Biochemist: The target is L-2-amino-thiazoline-4-carboxylic acid hydrolase from Eubacteriales: MKEYDPEKMISDSRFSVLFADSDKAMQEKVLSRIDRLVSDNRPYADDKNYGFLCNLFTSLAFVFSYEERGRTREESIAIVRNAMYDFVKPQINTMKKLSRLPVFVPFLKVYMPIKIRKTAGYGWNVELPQAPKNTFSMITHDCIFDQLFRKYGIPELTAVFCHIDDIIYDSLPGADFVYTQQIGNGGSCCDYSFVRK

The starting nanobody, numbered sequentially along its chain: EVQLVESGGGLVQPGGSLRLSCAASGFPFVFYAMSWVRQAPGKGLEWIGRIDIAGITSNNPSLKSLVTISRDNSKNTLYLQMNSLRAEDTATYYCARTLDFGFSFEDHDFDYWGQGTTVTVSS

Here is the predicted structure of the unmutated complex.
């Protein structure tokens, strides 16, 4: 059974730098909110969802804590969005390099079913459709970010998280990242494909 | 067949330094985050730190700047540099592979471990 410790969850999230740069009172608010979010959202806090919830709950905790201190919803989301962008920037260049390897798409076809089995817990509904040899496809029908951000009245955070995928994968030199829908932008699913160039 | 082989352990005096290596084979190393973990005699496992596929590290705060994790993808090798060693750093040190690729998933479910290399800090 995964232990959901707020301090550990922050260190495992995209927000460890934002947290470290926050004053003591903000840190205490964020920790307290994460603890409450974990206790209020069983069965989401299961053996698989840990990594997702580190980012999901910490983002909520920061947005609501900033609002409690008088920031607007828009300002609070912008701070959280920018912290996530700063975190993923180094991954962009690495992913571009990896996409040039001939084994990139074959690796995804082997790796992603294993990863989904281990990490997509309660609330997820992910389909791995048949795809041509040079293509990896994955369709997310139900997403816990969508479910929980709607529960807490902040569905616009879903779009922020979905856009991270665009930032990382949209410019790969070795593979085309294509989709027709994203849940965060009003779609009924995220129908992602990586097609070897 | 996945293999992780640690080396570089041994006897070192207090205040000394060591660089541990973990040679990886049998899998595409560049796609995986890697961790160092240690176990002092009679104690539980203690996580030291992690390096992701972009080379960004996240270390146990209690070890602060005493350790530096790095990787050389051209040699399929993970490194742990330890400085200012103390008696409490006496342990068996393991490298571990984390099932993590590009989607910011959690890193505590190690699927392969090395055999470990023993570091003894003693005068």
């Amino acid at each position: 059974m995964k232990e959901y410790d707020p301090e550990k969850m922050i260190s495992d999230s995209r927000f460890s730098v934002l947290f470290a740069d926050s004053d003591k009172a903000m840190q205490e608010k964020v920790l307290s909110r994460i603890d409450r979010l974990v206790s209020d959202n069983r069965p989401y806090a299961d053996d698989k969802n840990y990594g997702f919830l580190c980012n999901l709950f910490t983002s909520l905790a920061f947005v609501f804590s900033y609002e409690e201190r008088g920031r607007t919803r828009e300002e609070s989301i912008a701070i959280v969005r920018n912290a996530m962008y700063d975190f993923v920037k180094p991954q962009i260049n690495t992913m571009k390099k990896l996409s040039r390897l001939p084994v990139f798409v074959p690796f995804l076809k082997v790796y992603m079913p294993i990863k989904i089995r281990k990490t997509a817990g309660y609330g997820w509904n992910v389909e791995l459709p048949q795809a041509p040899k040079n293509t990896f496809s994955m369709i997310t029908h139900d997403c816990i970010f969508d479910q929980l951000f709607r529960k807490y009245g902040i569905p616009e955070l879903t779009a922020v998280f979905c856009h991270i995928d665009d930032i990382i994968y949209d410019s790969l030199p070795g593979a085309d990242f294509v989709y027709t829908q994203q849940i965060g932008n009003g779609g009924s699913c995220c129908d992602y494909s990586f097609v070897r160039k | 067949e996945v293999q992780l082989v640690e080396s570089g352990g041994g006897l070192v005096q207090p205040g000394g330094s060591l660089r541990l290596s973990c040679a990886a084979s049998g899998f595409p190393f560049v796609f995986y985050a890697m961790s160092w973990v240690r176990q002092a005699p009679g104690k539980g496992l203690e996580w030291i730190g992690r390096i992701d596929i972009a080379g960004i590290t996240s270390n146990n705060p209690s070890l602060k700047s005493l350790v530096t994790i790095s990787r050389d993808n051209s040699k399929n090798t993970l490194y742990l540099q330890m400085n200012s060693l103390r008696a409490e750093d006496t342990a068996t040190y393991y490298c571990a592979r984390t099932l993590d690729f590009g989607f910011s998933f959690e890193d505590h479910d190690f699927d392969y471990w090395g055999q470990g290399t023993t570091v003894t800090v003693s005068s």

Structural biologist: Every structure and binding outcome here is computed rather than measured.

Biochemist: Does F to L at position 31 push the binder's affinity up or down?

Structural biologist: Down, by prediction. In CDR1, F31 lies against target L98, L101, F104 and F107. Leucine gives no reliable pose, perhaps because this hydrophobic patch needs a broad ring.

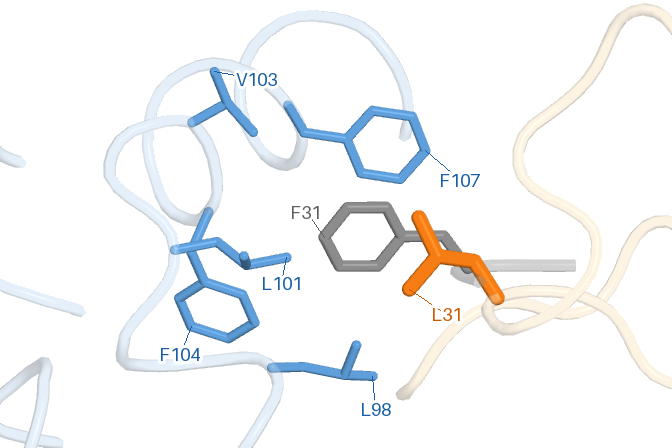
F to L at position 31, with the old side chain gray, the new orange, and target residues including L98, F104 and F107 blue. Each close-up shows one of several predicted models, with close polar atoms joined by dashes; the discussion ignores those that don't recur across predictions.

Biochemist: Do P to L at position 28 and F to M at position 103 leave binding intact?

Structural biologist: Yes, predicted binding improves, making this candidate the parent for further changes. Binder position 28 still touches target F107. In CDR3, F103 only grazes target R14 and Y169, whereas flexible methionine settles against M112, Y169 and F194. Neither change can be credited alone.

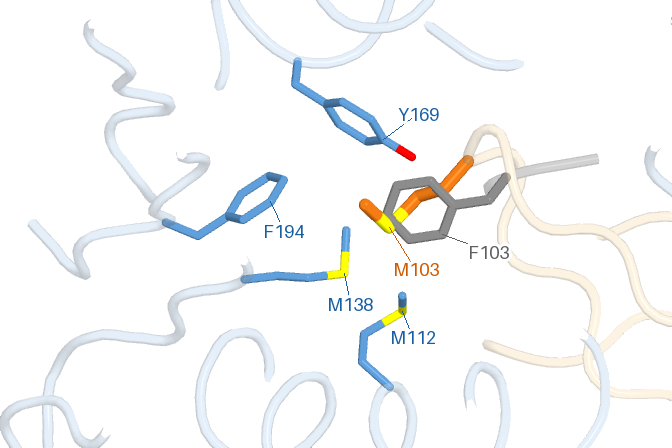
F to M at position 103, with target M112, Y169 and F194.

Biochemist: With L to F at position 99, would binding suffer?

Structural biologist: No, it is expected to hold steady, so the parent stays. The ring reaches target F107, M112 and K115, but backbone hydrogen bonds to Y111 disappear, possibly an even trade.

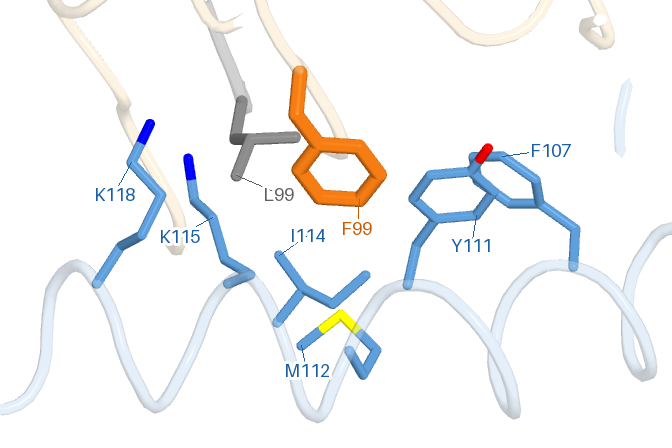
L to F at position 99, with target F107, Y111 and K115.

Biochemist: True or false: D to N at position 52, I to N at position 53 and L to M at position 99 together favor binding.

Structural biologist: True, as modelled, and all three carry forward. In CDR2, position 52 keeps its hydrogen bond to target Q91, and N53 adds another, replacing isoleucine's contact with target T94. Binder position 99 shifts from target Y111 and K118 to I114 and K115. Their separate contributions are unclear.

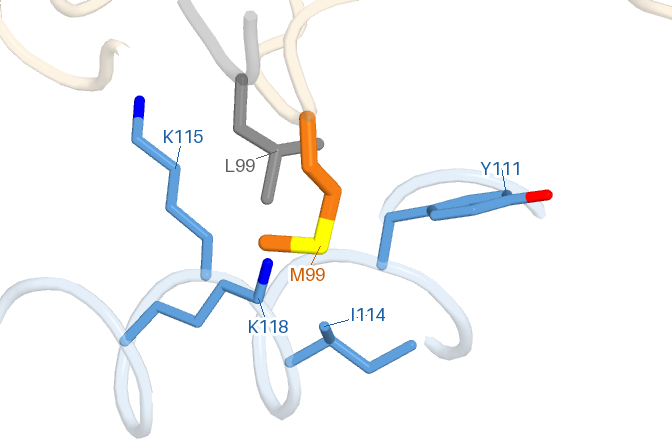
L to M at position 99, with target Y111, I114 and K115.

Biochemist: I'm considering ordering F to I at position 31 with A to V at position 54. Better or worse than the parent?

Structural biologist: Far worse in the prediction, with no dependable pose. Binder F31 covers the target's patch around F107, while A54 nestles against target P90, Q91 and T94. Losing the ring, crowding alanine's site, or both could be responsible.

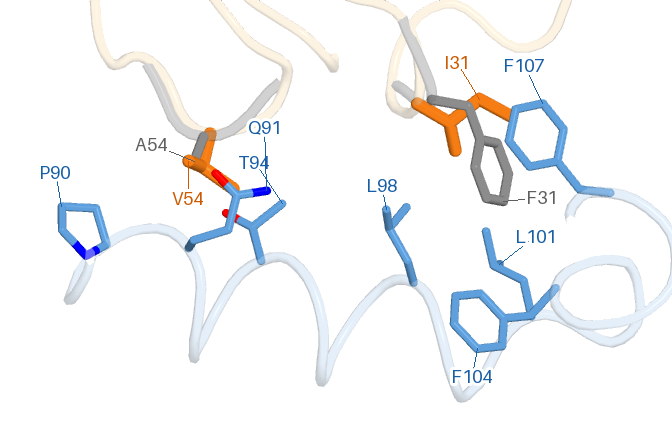
F to I at position 31 and A to V at position 54, overlaid on the parent's pose, with target P90, T94 and F107.

Biochemist: Which way does A to L at position 54 move affinity?

Structural biologist: Sharply down, as computed. No convincing pose emerges, suggesting that the space beside target P90, Q91 and T94 fits a methyl group and little more.

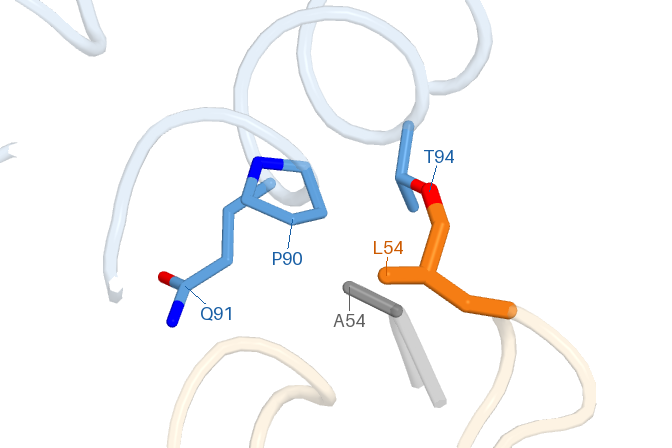
A to L at position 54, with target P90, Q91 and T94.

Biochemist: Does E to F at position 106 preserve binding?

Structural biologist: No, it severely impairs predicted binding. Glutamate touches target G51; the ring instead meets D12, and CDR2 loses contacts with target P90 and Q91. A large hydrophobe probably suits this polar area poorly.

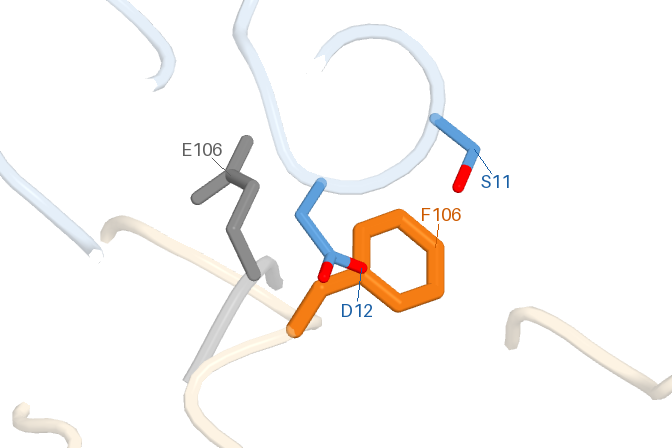
E to F at position 106, with the parent overlaid on the new pose, beside target S11 and D12.

Biochemist: Would binding suffer from F to L at position 101 plus M to F at position 103?

Structural biologist: Yes, it is predicted to. Binder L101 keeps target F107 and gains Y111, but loses L108 and M112. Binder M103 only skims the target in this parent, while F103 meets target Q91, M95 and I168. That added packing apparently cannot offset the losses.

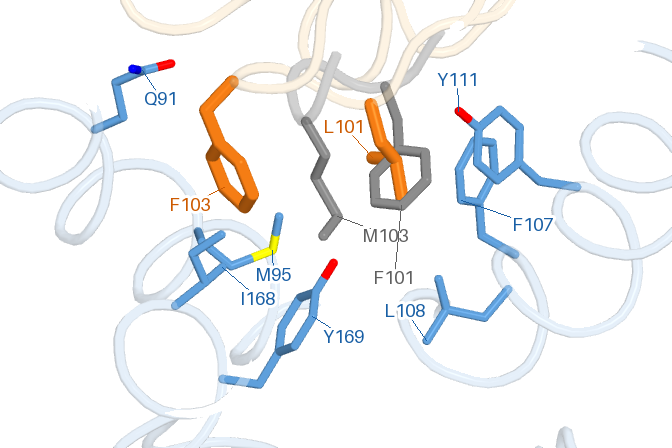
F to L at position 101 and M to F at position 103, with the parent overlaid on the new pose, beside target M95, F107 and I168.

Biochemist: True or false: F to P at position 110 favors binding.

Structural biologist: True by prediction, giving a new parent. Neither residue steadily touches the target, but backbone hydrogen bonds appear from binder M99 to target Y111 and K115, and from binder D100 to Y111. Proline may help by shaping CDR3.

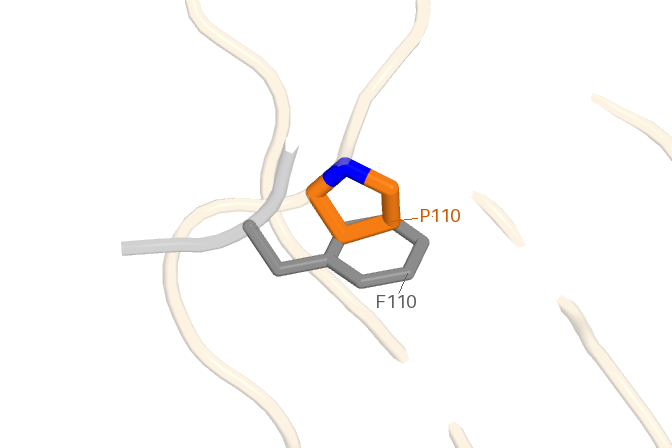
F to P at position 110, with no target residue close enough to draw.

Biochemist: Would a candidate with N to I at position 53 and F to L at position 101 bind better or worse?

Structural biologist: About the same, as modelled, so neither is kept. Isoleucine trades a hydrogen bond to target Q91 for contact with T94. Leucine retains target M95 and Y111 but loses L98, F107 and L108. Binder L28 regains target F107, perhaps compensating.

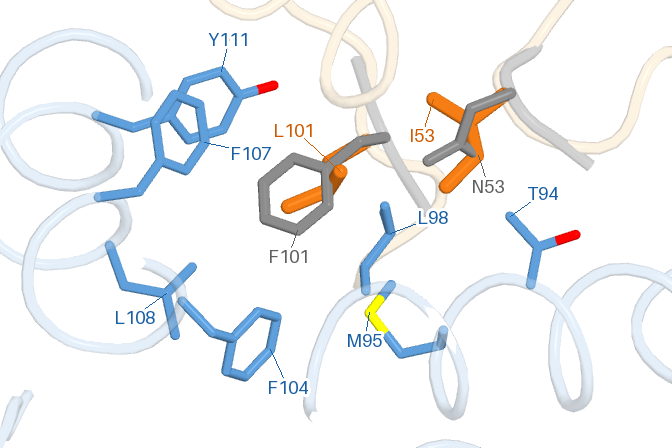
N to I at position 53 and F to L at position 101, with target T94, M95 and Y111.

Biochemist: Do N to I at position 53 and F to S at position 105 raise or lower affinity?

Structural biologist: Neither, the prediction suggests, and the parent stands. Isoleucine again swaps target Q91 for T94. Binder F105 fills a pocket including target F52, I116 and W124, whereas serine just brushes F52. The contacts don't explain why that loss is tolerated.

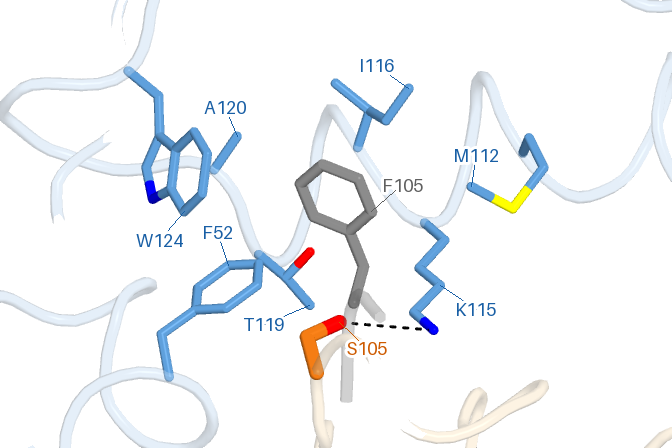
F to S at position 105, with target F52, I116 and W124.

Biochemist: Does N to D at position 52 leave binding intact?

Structural biologist: Yes, predicted binding is essentially untouched. Amide and carboxylate both hydrogen-bond to target Q91, so charge seems unimportant here. The parent keeps N52.

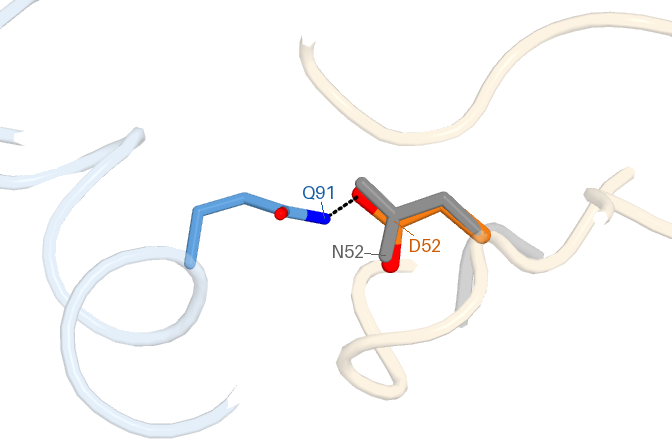
N to D at position 52, with target Q91.

Biochemist: Would S to K at position 104 hurt binding?

Structural biologist: No, computed binding improves, and lysine carries forward. Serine hardly reaches target D165 or Y169. The longer, positive lysine forms a salt bridge with D165 and gains a backbone hydrogen bond to Y169, plausibly explaining the improvement.

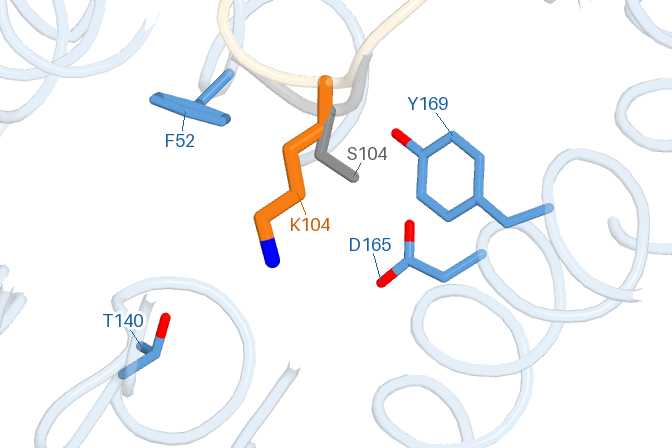
S to K at position 104, with target D165 and Y169.

Biochemist: True or false: G to K at position 102 favors binding.

Structural biologist: False; it strongly disfavors predicted binding. Glycine lightly touches target Q91, M95, I168 and Y169. Lysine yields no trustworthy pose, probably for lack of room.

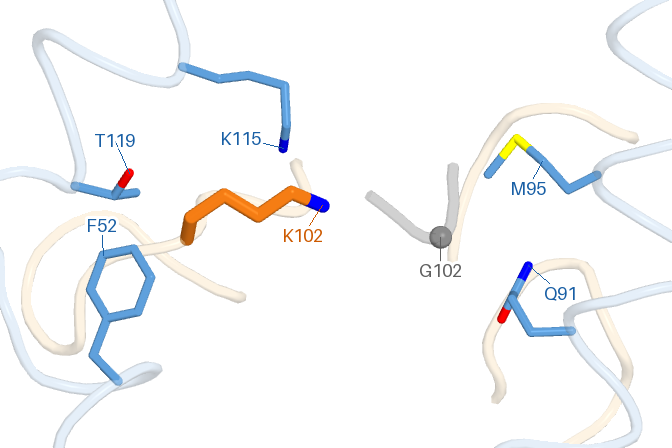
G to K at position 102, overlaid on the parent's pose, with target Q91 and M95.

Biochemist: If I order M to L at position 99, should I expect better or worse binding?

Structural biologist: Better, by prediction, and this becomes the parent. Both residues contact target F107, Y111 and K115, so local contacts don't explain it. Elsewhere, binder L28 regains target F107, and binder E106 forms a salt bridge with target R14.

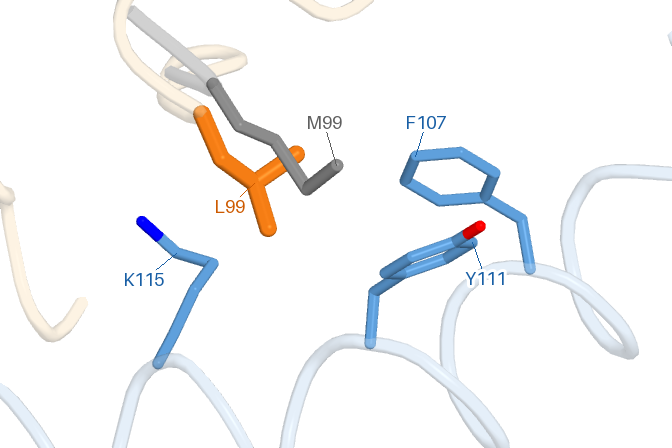
M to L at position 99, with target F107, Y111 and K115.

Biochemist: What's your view on G to N at position 102: affinity up or down?

Structural biologist: Far down, as modelled. Asparagine hydrogen-bonds to target Q91, which glycine only grazes, but binder N53 loses its own bond there, and A54 loses target P90 and T94. The added side chain seems to displace CDR2.

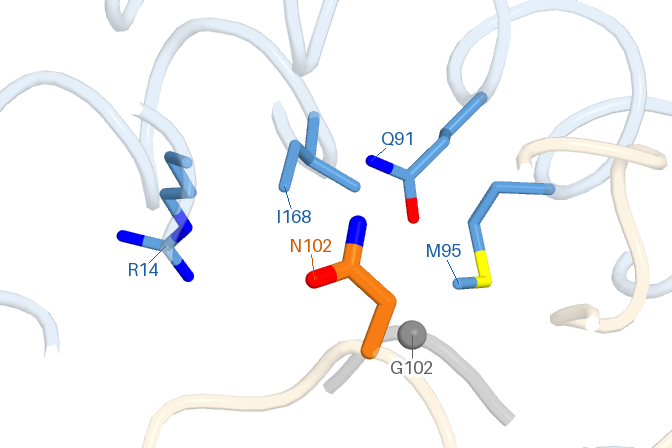
G to N at position 102, with target Q91, M95 and I168.

Biochemist: Does binding stay intact with L to R at position 99, F to L at position 101 and K to S at position 104?

Structural biologist: No, predicted binding falls steeply. Arginine loses target F107 and K115 and brings positive charge near K118. Binder L101 keeps only target F107, and S104 loses the backbone hydrogen bond to target Y169. Any of these could contribute.

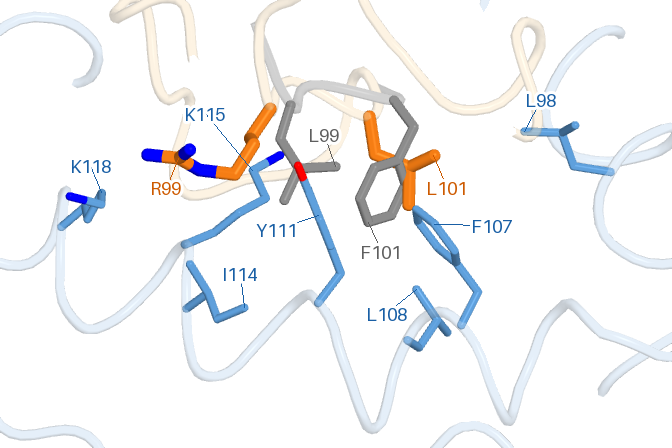
L to R at position 99 and F to L at position 101, with target F107, Y111 and K118.

Biochemist: Which candidate is best overall?

Structural biologist: The last parent, predicted to bind far better than the start, with a confidently modelled interface. It differs by L28, N52, N53, M103, K104 and P110: EVQLVESGGGLVQPGGSLRLSCAASGFLFVFYAMSWVRQAPGKGLEWIGRINNAGITSNNPSLKSLVTISRDNSKNTLYLQMNSLRAEDTATYYCARTLDFGMKFEDHDPDYWGQGTTVTVSS

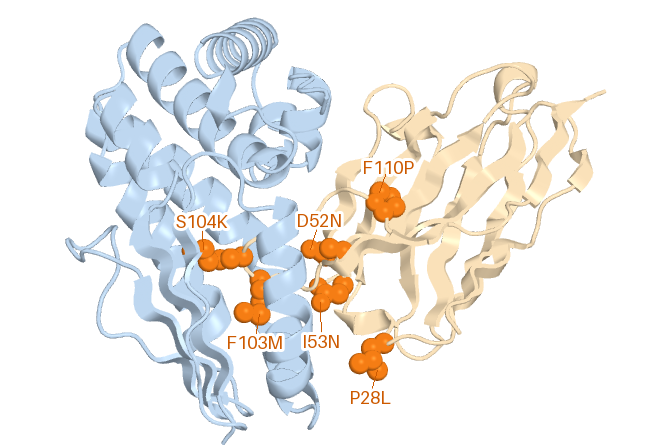
The final complex, target pale blue and binder pale orange, with side chains that differ from the start as orange spheres.

Biochemist: What does this target want from a binder?

Structural biologist: The predictions favor hydrophobic cover around target F107, with an aromatic ring at binder position 31 and leucine at 99. Binder F101 and M103 extend that packing, though neither is changed alone. They also favor lysine at binder position 104, near target D165, and proline at 110, probably for loop shape.

Binder position 52 accepts either N or D opposite target Q91, while 53 and 105 appear forgiving when changed together. The predictions disfavor enlarging binder A54 or G102, removing the ring at 31, or replacing E106 with phenylalanine. Positive charge at 99, beside target K118, is also suspect.